# Single Mutations in a Nanobody Against an Antibiotic Biosynthesis Monooxygenase

The site poses a mixed chemical problem. Its centre is greasy, built from leucine, isoleucine, methionine and alanine side chains on helices and a neighbouring strand, while its rim carries acidic residues, an arginine and histidines. A binder has to cover the greasy centre without leaving the polar rim unsatisfied.

The target is an antibiotic biosynthesis monooxygenase from Burkholderiales, and the binder is a nanobody. All structures and binding outcomes here are computed estimates from predicted interfaces; none has been measured.

Target sequence: MTPGCTIIGNIHGRPEKREALLALLQTFITPTRQEPGCIEYQFHVSAGDPNHFMFYENWDSREVLAQHLAMPYLQPMIEREHELLARPVHIVHFEMLAPLQAVHPTDAPDGTNRADR

Starting nanobody: QVQLQESGGGLVQAGGSLRLSCAASEHPSYASAVGWFRQAPGKEREFVAAIIGYNSETYYADSVKGRFTISRDNAKRTQYLQMSSLKPEDTAVYYCAAVKNFLYEDDLDKMDYWGQGTQVTVSS

Backbone model:
Amino acid sequence: MTPGCTIIGNIHGRPEKREALLALLQTFITPTRQEPGCIEYQFHVSAGDPNHFMFYENWDSREVLAQHLAMPYLQPMIEREHELLARPVHIVHFEMLAPLQAVHPTDAPDGTNRADR
Amino acid sequence: QVQLQESGGGLVQAGGSLRLSCAASEHPSYASAVGWFRQAPGKEREFVAAIIGYNSETYYADSVKGRFTISRDNAKRTQYLQMSSLKPEDTAVYYCAAVKNFLYEDDLDKMDYWGQGTQVTVSS
């Protein structure tokens, strides 16, 4: 079984566009968590910079991650990059060297995708 | 279908600089990779530079490291090759290339889309 993969998506918004950027970024959360192979999709803001947002993402494989990154609903971020962002999106890729911690046996309902946790 | 169109080629003296641009007909995805390749007459096409993982990593052929810089402006659907300290051996047709739907890959020759090429000639 191929180990999963992780990305960190760094997003640096223009201060004057924070509300519009947040509205857009929030639209990604539910659809992404419902994609096959999404293990984890978490949305953060930097503790030190209110305009620095970060997505922490775990995916079953490189193939499903590539499918996610190609989704049309992400295109507005690319198209509106100059409007909303102070600098381009920066995605950092990692390979998992340690397996994900096993969940408690009763935490996994009937085999549905757990991406929305 | 992605169409790529290079511009910015021409004649330049050795030691000079030139910036190549490549416009794409479609916005990339976050899975995209872009690259530049070149081919001198009678030689095989060779890798020059690439950006993979959207903007995560850049790679350069040994022959151009420190002299060439690849960049992209994805909102404008454009990639660039800034060439400095040009030498006569850099004379070639330069092709831009892209993969729309990703790879992490270690084989940078597997681009899906190619431009028509632009001539760069470096005089001694």

Numbering runs sequentially along each chain, so nanobody positions may differ from standard antibody schemes. The target's helices contribute Leu65, Ala66, Leu69, Ala70, Leu74, Met77 and Ile78 to the site, with Arg62, Glu63, Glu79, Glu81 and His82 among the polar residues; its Val89, Ile91 and His93 lie alongside. The starting nanobody is the first incumbent. Its Tyr30, in CDR1, packs across much of the greasy centre, and its Tyr104, in CDR3, reaches Arg62, Leu65 and His93.

## S29A

Introduce S29A and what you get is a large predicted decline in binding. In the incumbent, Ser29 of CDR1 packs on the target's Ala70. With alanine there, the model no longer settles on a confident placement. The mutation removes only a hydroxyl, and that hydroxyl has no modelled hydrogen bond to the target, so the contacts do not explain the size of the loss. Ser29 stays.

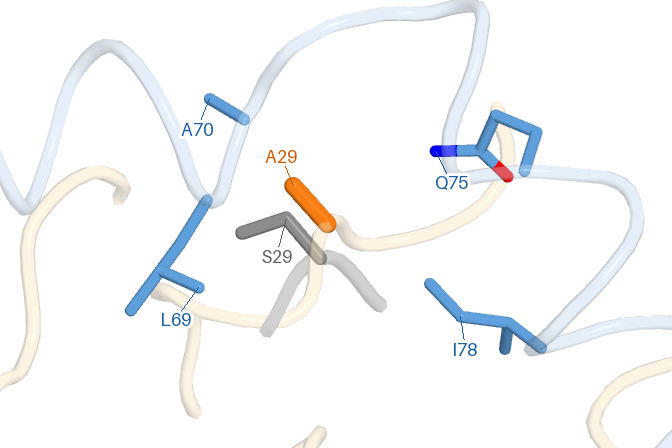
S29A in close-up, with the old side chain gray, the new one orange and the target's Leu69, Ala70, Gln75 and Ile78 blue. Dashes in these pictures mark polar contacts in a single prediction; only those that persist from model to model count as bonds in the text.

## F102T

As far as binding the target goes, F102T is predicted to be neutral. Phe102 sits in CDR3 and packs on the target's Ala66; Thr102 makes no lasting contact with the target. The likely inference is that this single aromatic contact contributes little in the starting pose. The mutant is not carried forward.

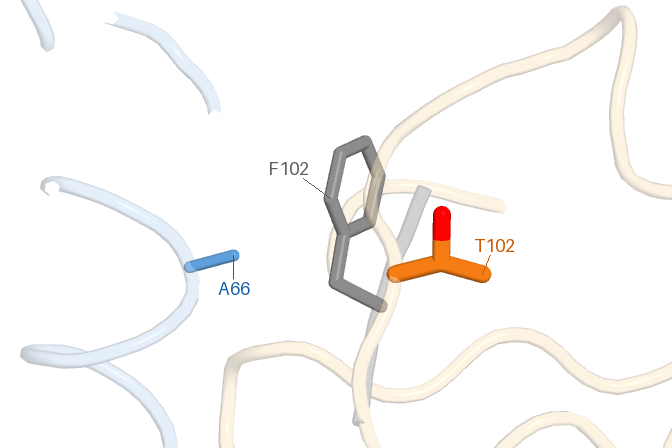
F102T in close-up, with the target's Ala66.

## S29Y

Following S29Y, this binder is predicted to bind the target much less tightly. The mutation keeps a hydroxyl but adds a large aromatic ring where Ser29 had packed on the target's Ala70. Again the model finds no placement it can trust. Bulk is a plausible cause, though without a reliable pose it remains an inference. Ser29 is retained.

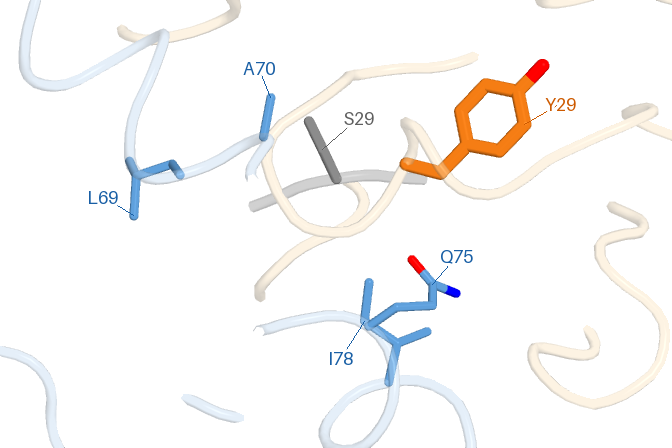
S29Y in close-up, with the target's Leu69, Ala70, Gln75 and Ile78.

## E105F

For E105F, predicted binding to the target is higher. Glu105, in CDR3, makes only a glancing contact with the target's Arg62, and Phe105 makes no lasting contact at all. The change appears elsewhere, because the whole pose shifts. The binder's Ala31 now packs on the target's Ala70, and Tyr54 on Leu69 and Ile91. In exchange, Pro28 loses Ile78, Ser29 loses Ala70, and Tyr30 loses a backbone-to-backbone hydrogen bond with Leu69. The gain therefore seems to come through the new pose, not through direct contact by the phenylalanine. E105F is carried forward as the new incumbent.

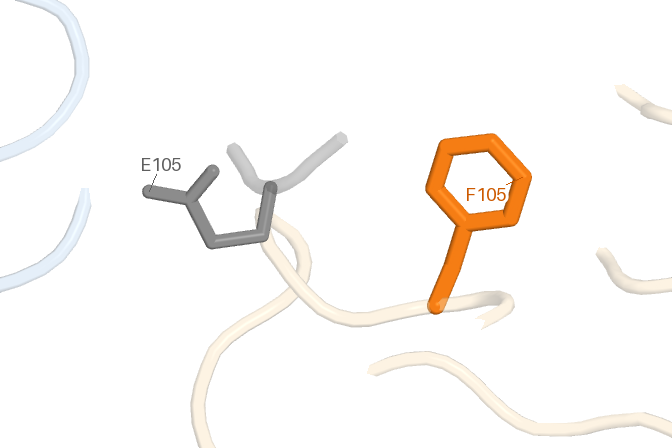
E105F in close-up, with the old binder laid onto the new pose and no target residue close enough to be drawn.

## A31G

In the event of A31G, predicted affinity for the target will probably stay put. Ala31, in CDR1, packs on the target's Leu69 and Ala70. Gly31 gives up that side-chain packing but forms a backbone-to-backbone hydrogen bond with Leu69, while the binder's Tyr54 loses its hydrogen bond to His93. These gains and losses may roughly cancel. The incumbent keeps Ala31.

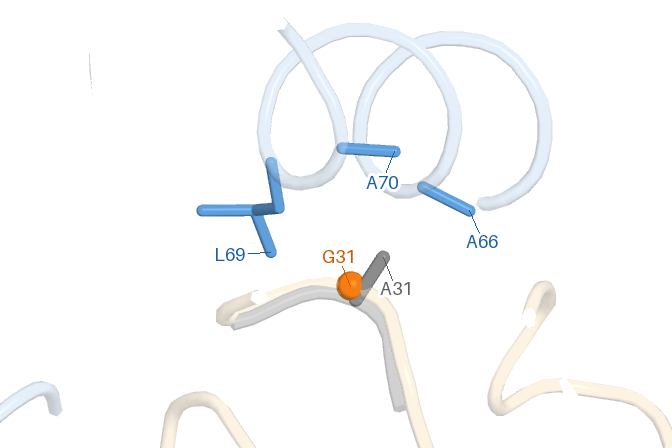
A31G in close-up, with the target's Ala66, Leu69 and Ala70.

## Y30L

Introduce Y30L and what you get is no predicted shift in binding. Tyr30, at the heart of CDR1, packs on the target's Leu69, Met77 and Ile78 and hydrogen-bonds to Glu81. Leu30 keeps Leu69 and Ile78 but loses Met77 and the hydrogen bond. A flexible greasy side chain apparently makes up for the lost ring and hydroxyl. Tyr30 remains in the incumbent.

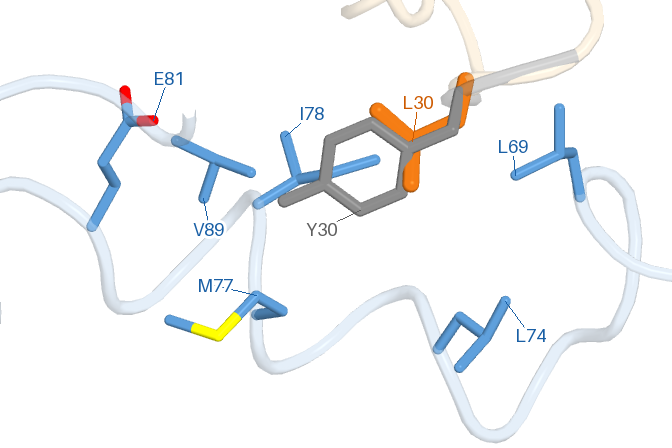
Y30L in close-up, with the target's Leu69, Leu74, Met77, Ile78, Glu81 and Val89.

## F102L

As far as binding the target goes, F102L is predicted to be strongly detrimental. Phe102 packs on the target's Ala66, and the leucine mutant has no confident placement. Loss of greasy character cannot be the reason, since leucine is greasy too, and threonine was tolerated here before E105F changed the pose. The contacts leave this result unexplained. Phe102 is kept.

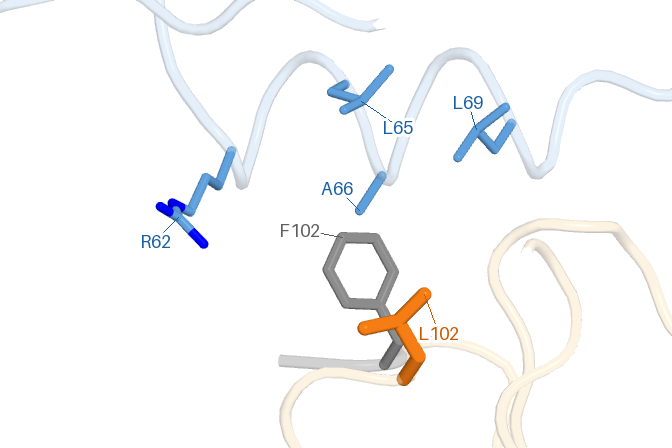
F102L in close-up, with the target's Arg62, Leu65, Ala66 and Leu69.

## Y54F

Following Y54F, this binder is predicted to bind the target as tightly as the incumbent. Tyr54, in CDR2, packs on the target's Leu69, Ile91 and His93 and hydrogen-bonds to His93. Phe54 cannot make that hydrogen bond, but it keeps all the packing and adds Leu65. The extra greasy contact may offset the missing hydroxyl. Tyr54 stays for now.

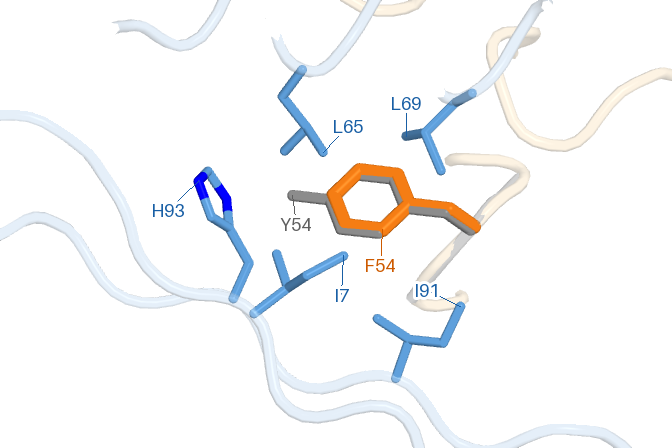
Y54F in close-up, with the target's Ile7, Leu65, Leu69, Ile91 and His93.

## A31I

For A31I, predicted binding to the target is much lower. Ala31 fits against the target's Leu69 and Ala70, whereas the isoleucine mutant yields no confident pose. Glycine was tolerated at this position, so the added bulk is the likelier problem. Ala31 is retained.

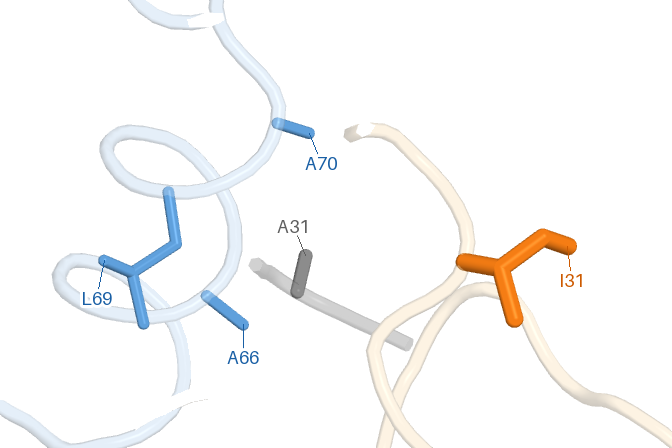
A31I in close-up, with the mutant laid onto the earlier design's pose beside the target's Ala66, Leu69 and Ala70.

## Y30I

In the event of Y30I, predicted affinity for the target will probably decrease. Like leucine, Ile30 keeps the packing on the target's Leu69 and Ile78 while losing Met77 and the hydrogen bond to Glu81. Since the two mutants share the same listed contacts, those contacts cannot separate them. One possible reason is shape: isoleucine branches right beside the backbone and leucine does not. The incumbent is unchanged.

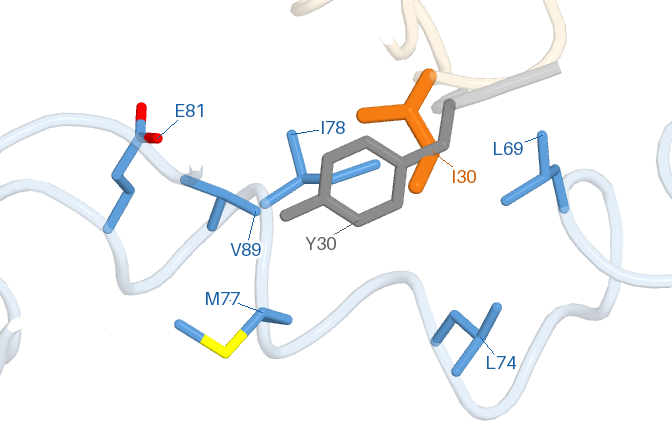
Y30I in close-up, with the target's Leu69, Leu74, Met77, Ile78, Glu81 and Val89.

## Y30M

Introduce Y30M and what you get is no predicted shift in binding. Met30 loses the target's Met77 and the hydrogen bond to Glu81, keeps Leu69 and Ile78, and gains Leu74. Its long, unbranched, greasy side chain seems able to stand in for the tyrosine, much as leucine does. Tyr30 is kept all the same.

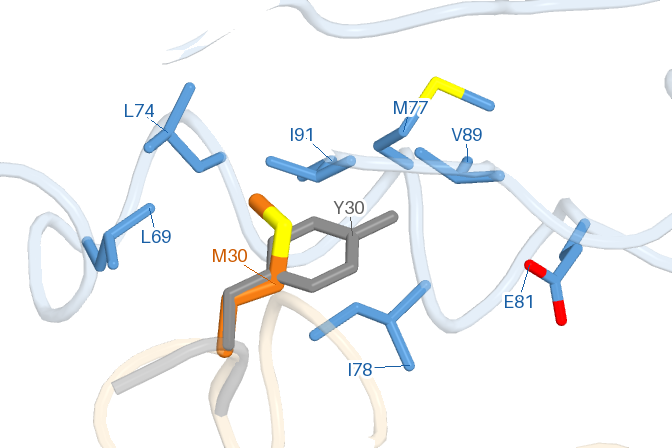
Y30M in close-up, with the target's Leu69, Leu74, Met77, Ile78, Glu81, Val89 and Ile91.

## Y30V

As far as binding the target goes, Y30V is predicted to be strongly detrimental. The contacts of Tyr30 with the target's Leu69, Met77, Ile78 and Glu81 give way to a mutant with no trustworthy placement. Valine is shorter than the other replacements and, like isoleucine, branches beside the backbone; both features could weaken its reach into the greasy centre. Tyr30 stays.

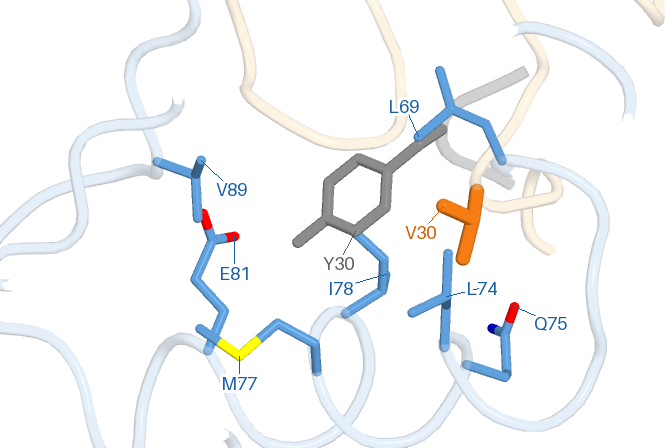
Y30V in close-up, with the target's Leu69, Leu74, Gln75, Met77, Ile78, Glu81 and Val89.

## N55V

Following N55V, this binder is predicted to bind the target less tightly. Asn55, in CDR2, packs on the target's Ile91. Val55 only grazes Val89 and Ile91, and the neighbouring Tyr54 loses its packing on His93. A greasier side chain does not buy better packing here, and the weakened contacts are a reasonable explanation for the decline. Asn55 is retained.

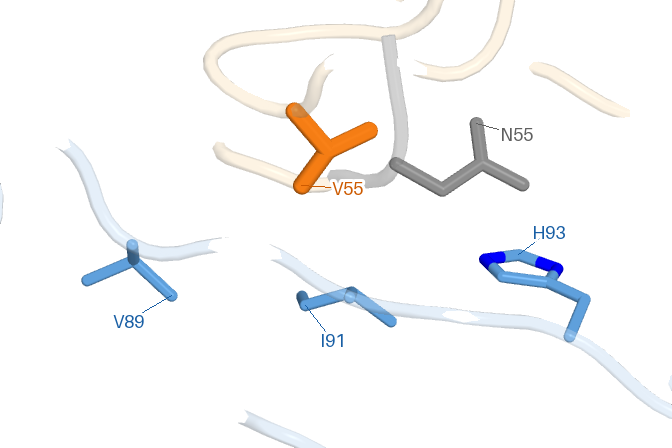
N55V in close-up, with the target's Val89, Ile91 and His93.

## L103H

For L103H, predicted binding to the target is much lower. Leu103, in CDR3, packs on the target's Arg62 and Glu63, two charged residues whose side chains also have carbon portions. The histidine mutant has no confident pose. Its more polar ring may be a poorer packing partner than leucine, but the missing pose leaves this uncertain. Leu103 is kept.

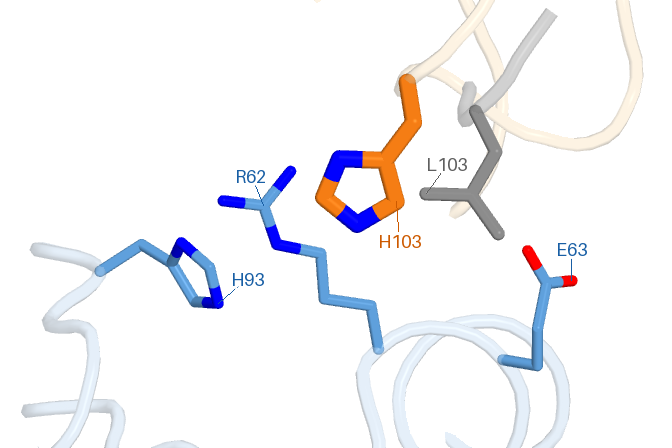
L103H in close-up, with the target's Arg62, Glu63 and His93.

## P28L

In the event of P28L, predicted affinity for the target will probably increase. Pro28, in CDR1, brushes the target's Ile78 in the incumbent; Leu28 brushes Ile78 and Gln75. Such slight contacts do not account for the gain. P28L joins E105F in the new incumbent.

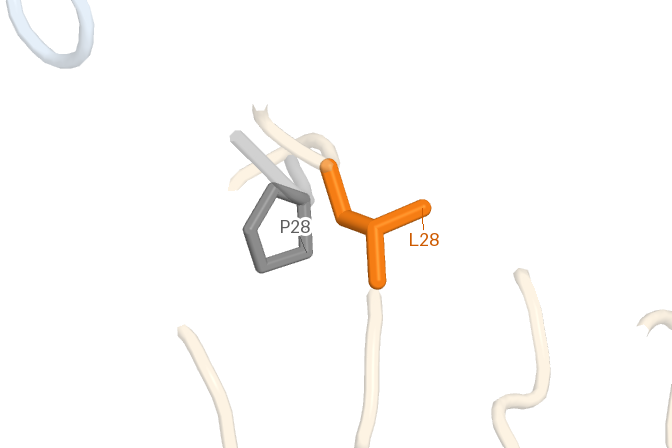
P28L in close-up, with no target residue close enough to be drawn.

## Y54G

Introduce Y54G and what you get is a predicted improvement in binding. Tyr54 packs on the target's Leu65, Leu69, Ile91 and His93 and hydrogen-bonds to His93. Gly54 gives all of that up for a backbone-to-backbone hydrogen bond with Ile91. Meanwhile the binder's Tyr30 gains packing on Val89 and Ile91, and Ala31 gains Ala66, although His27 loses a backbone hydrogen bond to Gln75. Removing the large side chain may make room for this rearrangement. Y54G is carried forward.

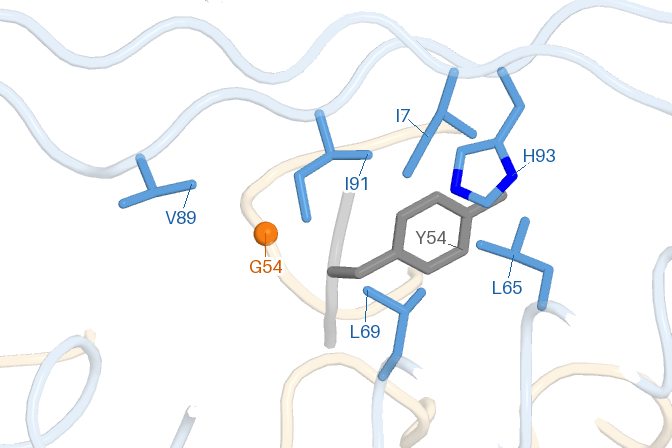
Y54G in close-up, with the target's Ile7, Leu65, Leu69, Val89, Ile91 and His93.

## The final design

The overall best is E105F + P28L + Y54G, predicted to bind far better than the starting nanobody.

Final nanobody: QVQLQESGGGLVQAGGSLRLSCAASEHLSYASAVGWFRQAPGKEREFVAAIIGGNSETYYADSVKGRFTISRDNAKRTQYLQMSSLKPEDTAVYYCAAVKNFLYFDDLDKMDYWGQGTQVTVSS

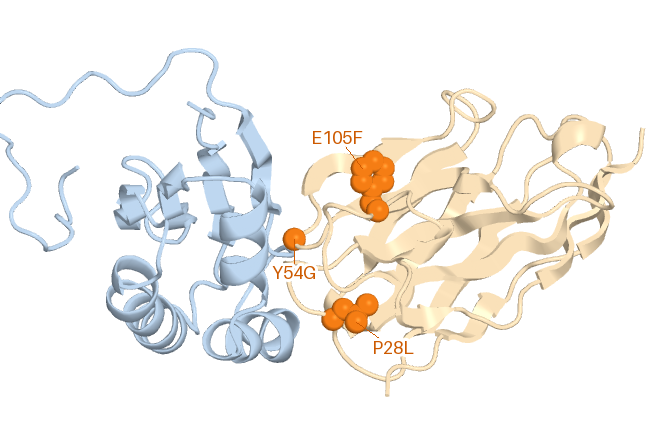
The whole final complex, with the target pale blue, the binder pale orange and the side chains that differ from the start shown as orange spheres.

## What this target wants from a binder

The predictions favor a CDR1 that covers the greasy centre. At position 30, tyrosine, leucine and methionine are predicted to serve about equally, while isoleucine and valine do worse. In the final model, Tyr30 spans the target's Leu69, Met77, Ile78, Val89 and Ile91 and hydrogen-bonds to Glu81. Position 31 calls for something small: alanine or glycine, not isoleucine. Serine is the safest choice at 29, for reasons the contacts do not reveal.

In CDR2, the predictions favor glycine at 54 once E105F and P28L are present, and asparagine over valine at 55. Beside them, Ser56 hydrogen-bonds to His93 and to the backbone of Ile91, and Glu57 to the backbone of His93. Neither was varied, so their importance is only inferred.

In CDR3, leucine at 103 is favored over histidine against Arg62 and Glu63. Phenylalanine at 102 is the cautious choice: leucine is predicted to be poor, and threonine was neutral only in the starting pose. Phenylalanine at 105 and leucine at 28 also help in the predictions, though neither gains a firm contact of its own. The main things to avoid are bulk at 29 and 31, side chains branched beside the backbone at 30, and the assumption that more side-chain contact always means better predicted binding.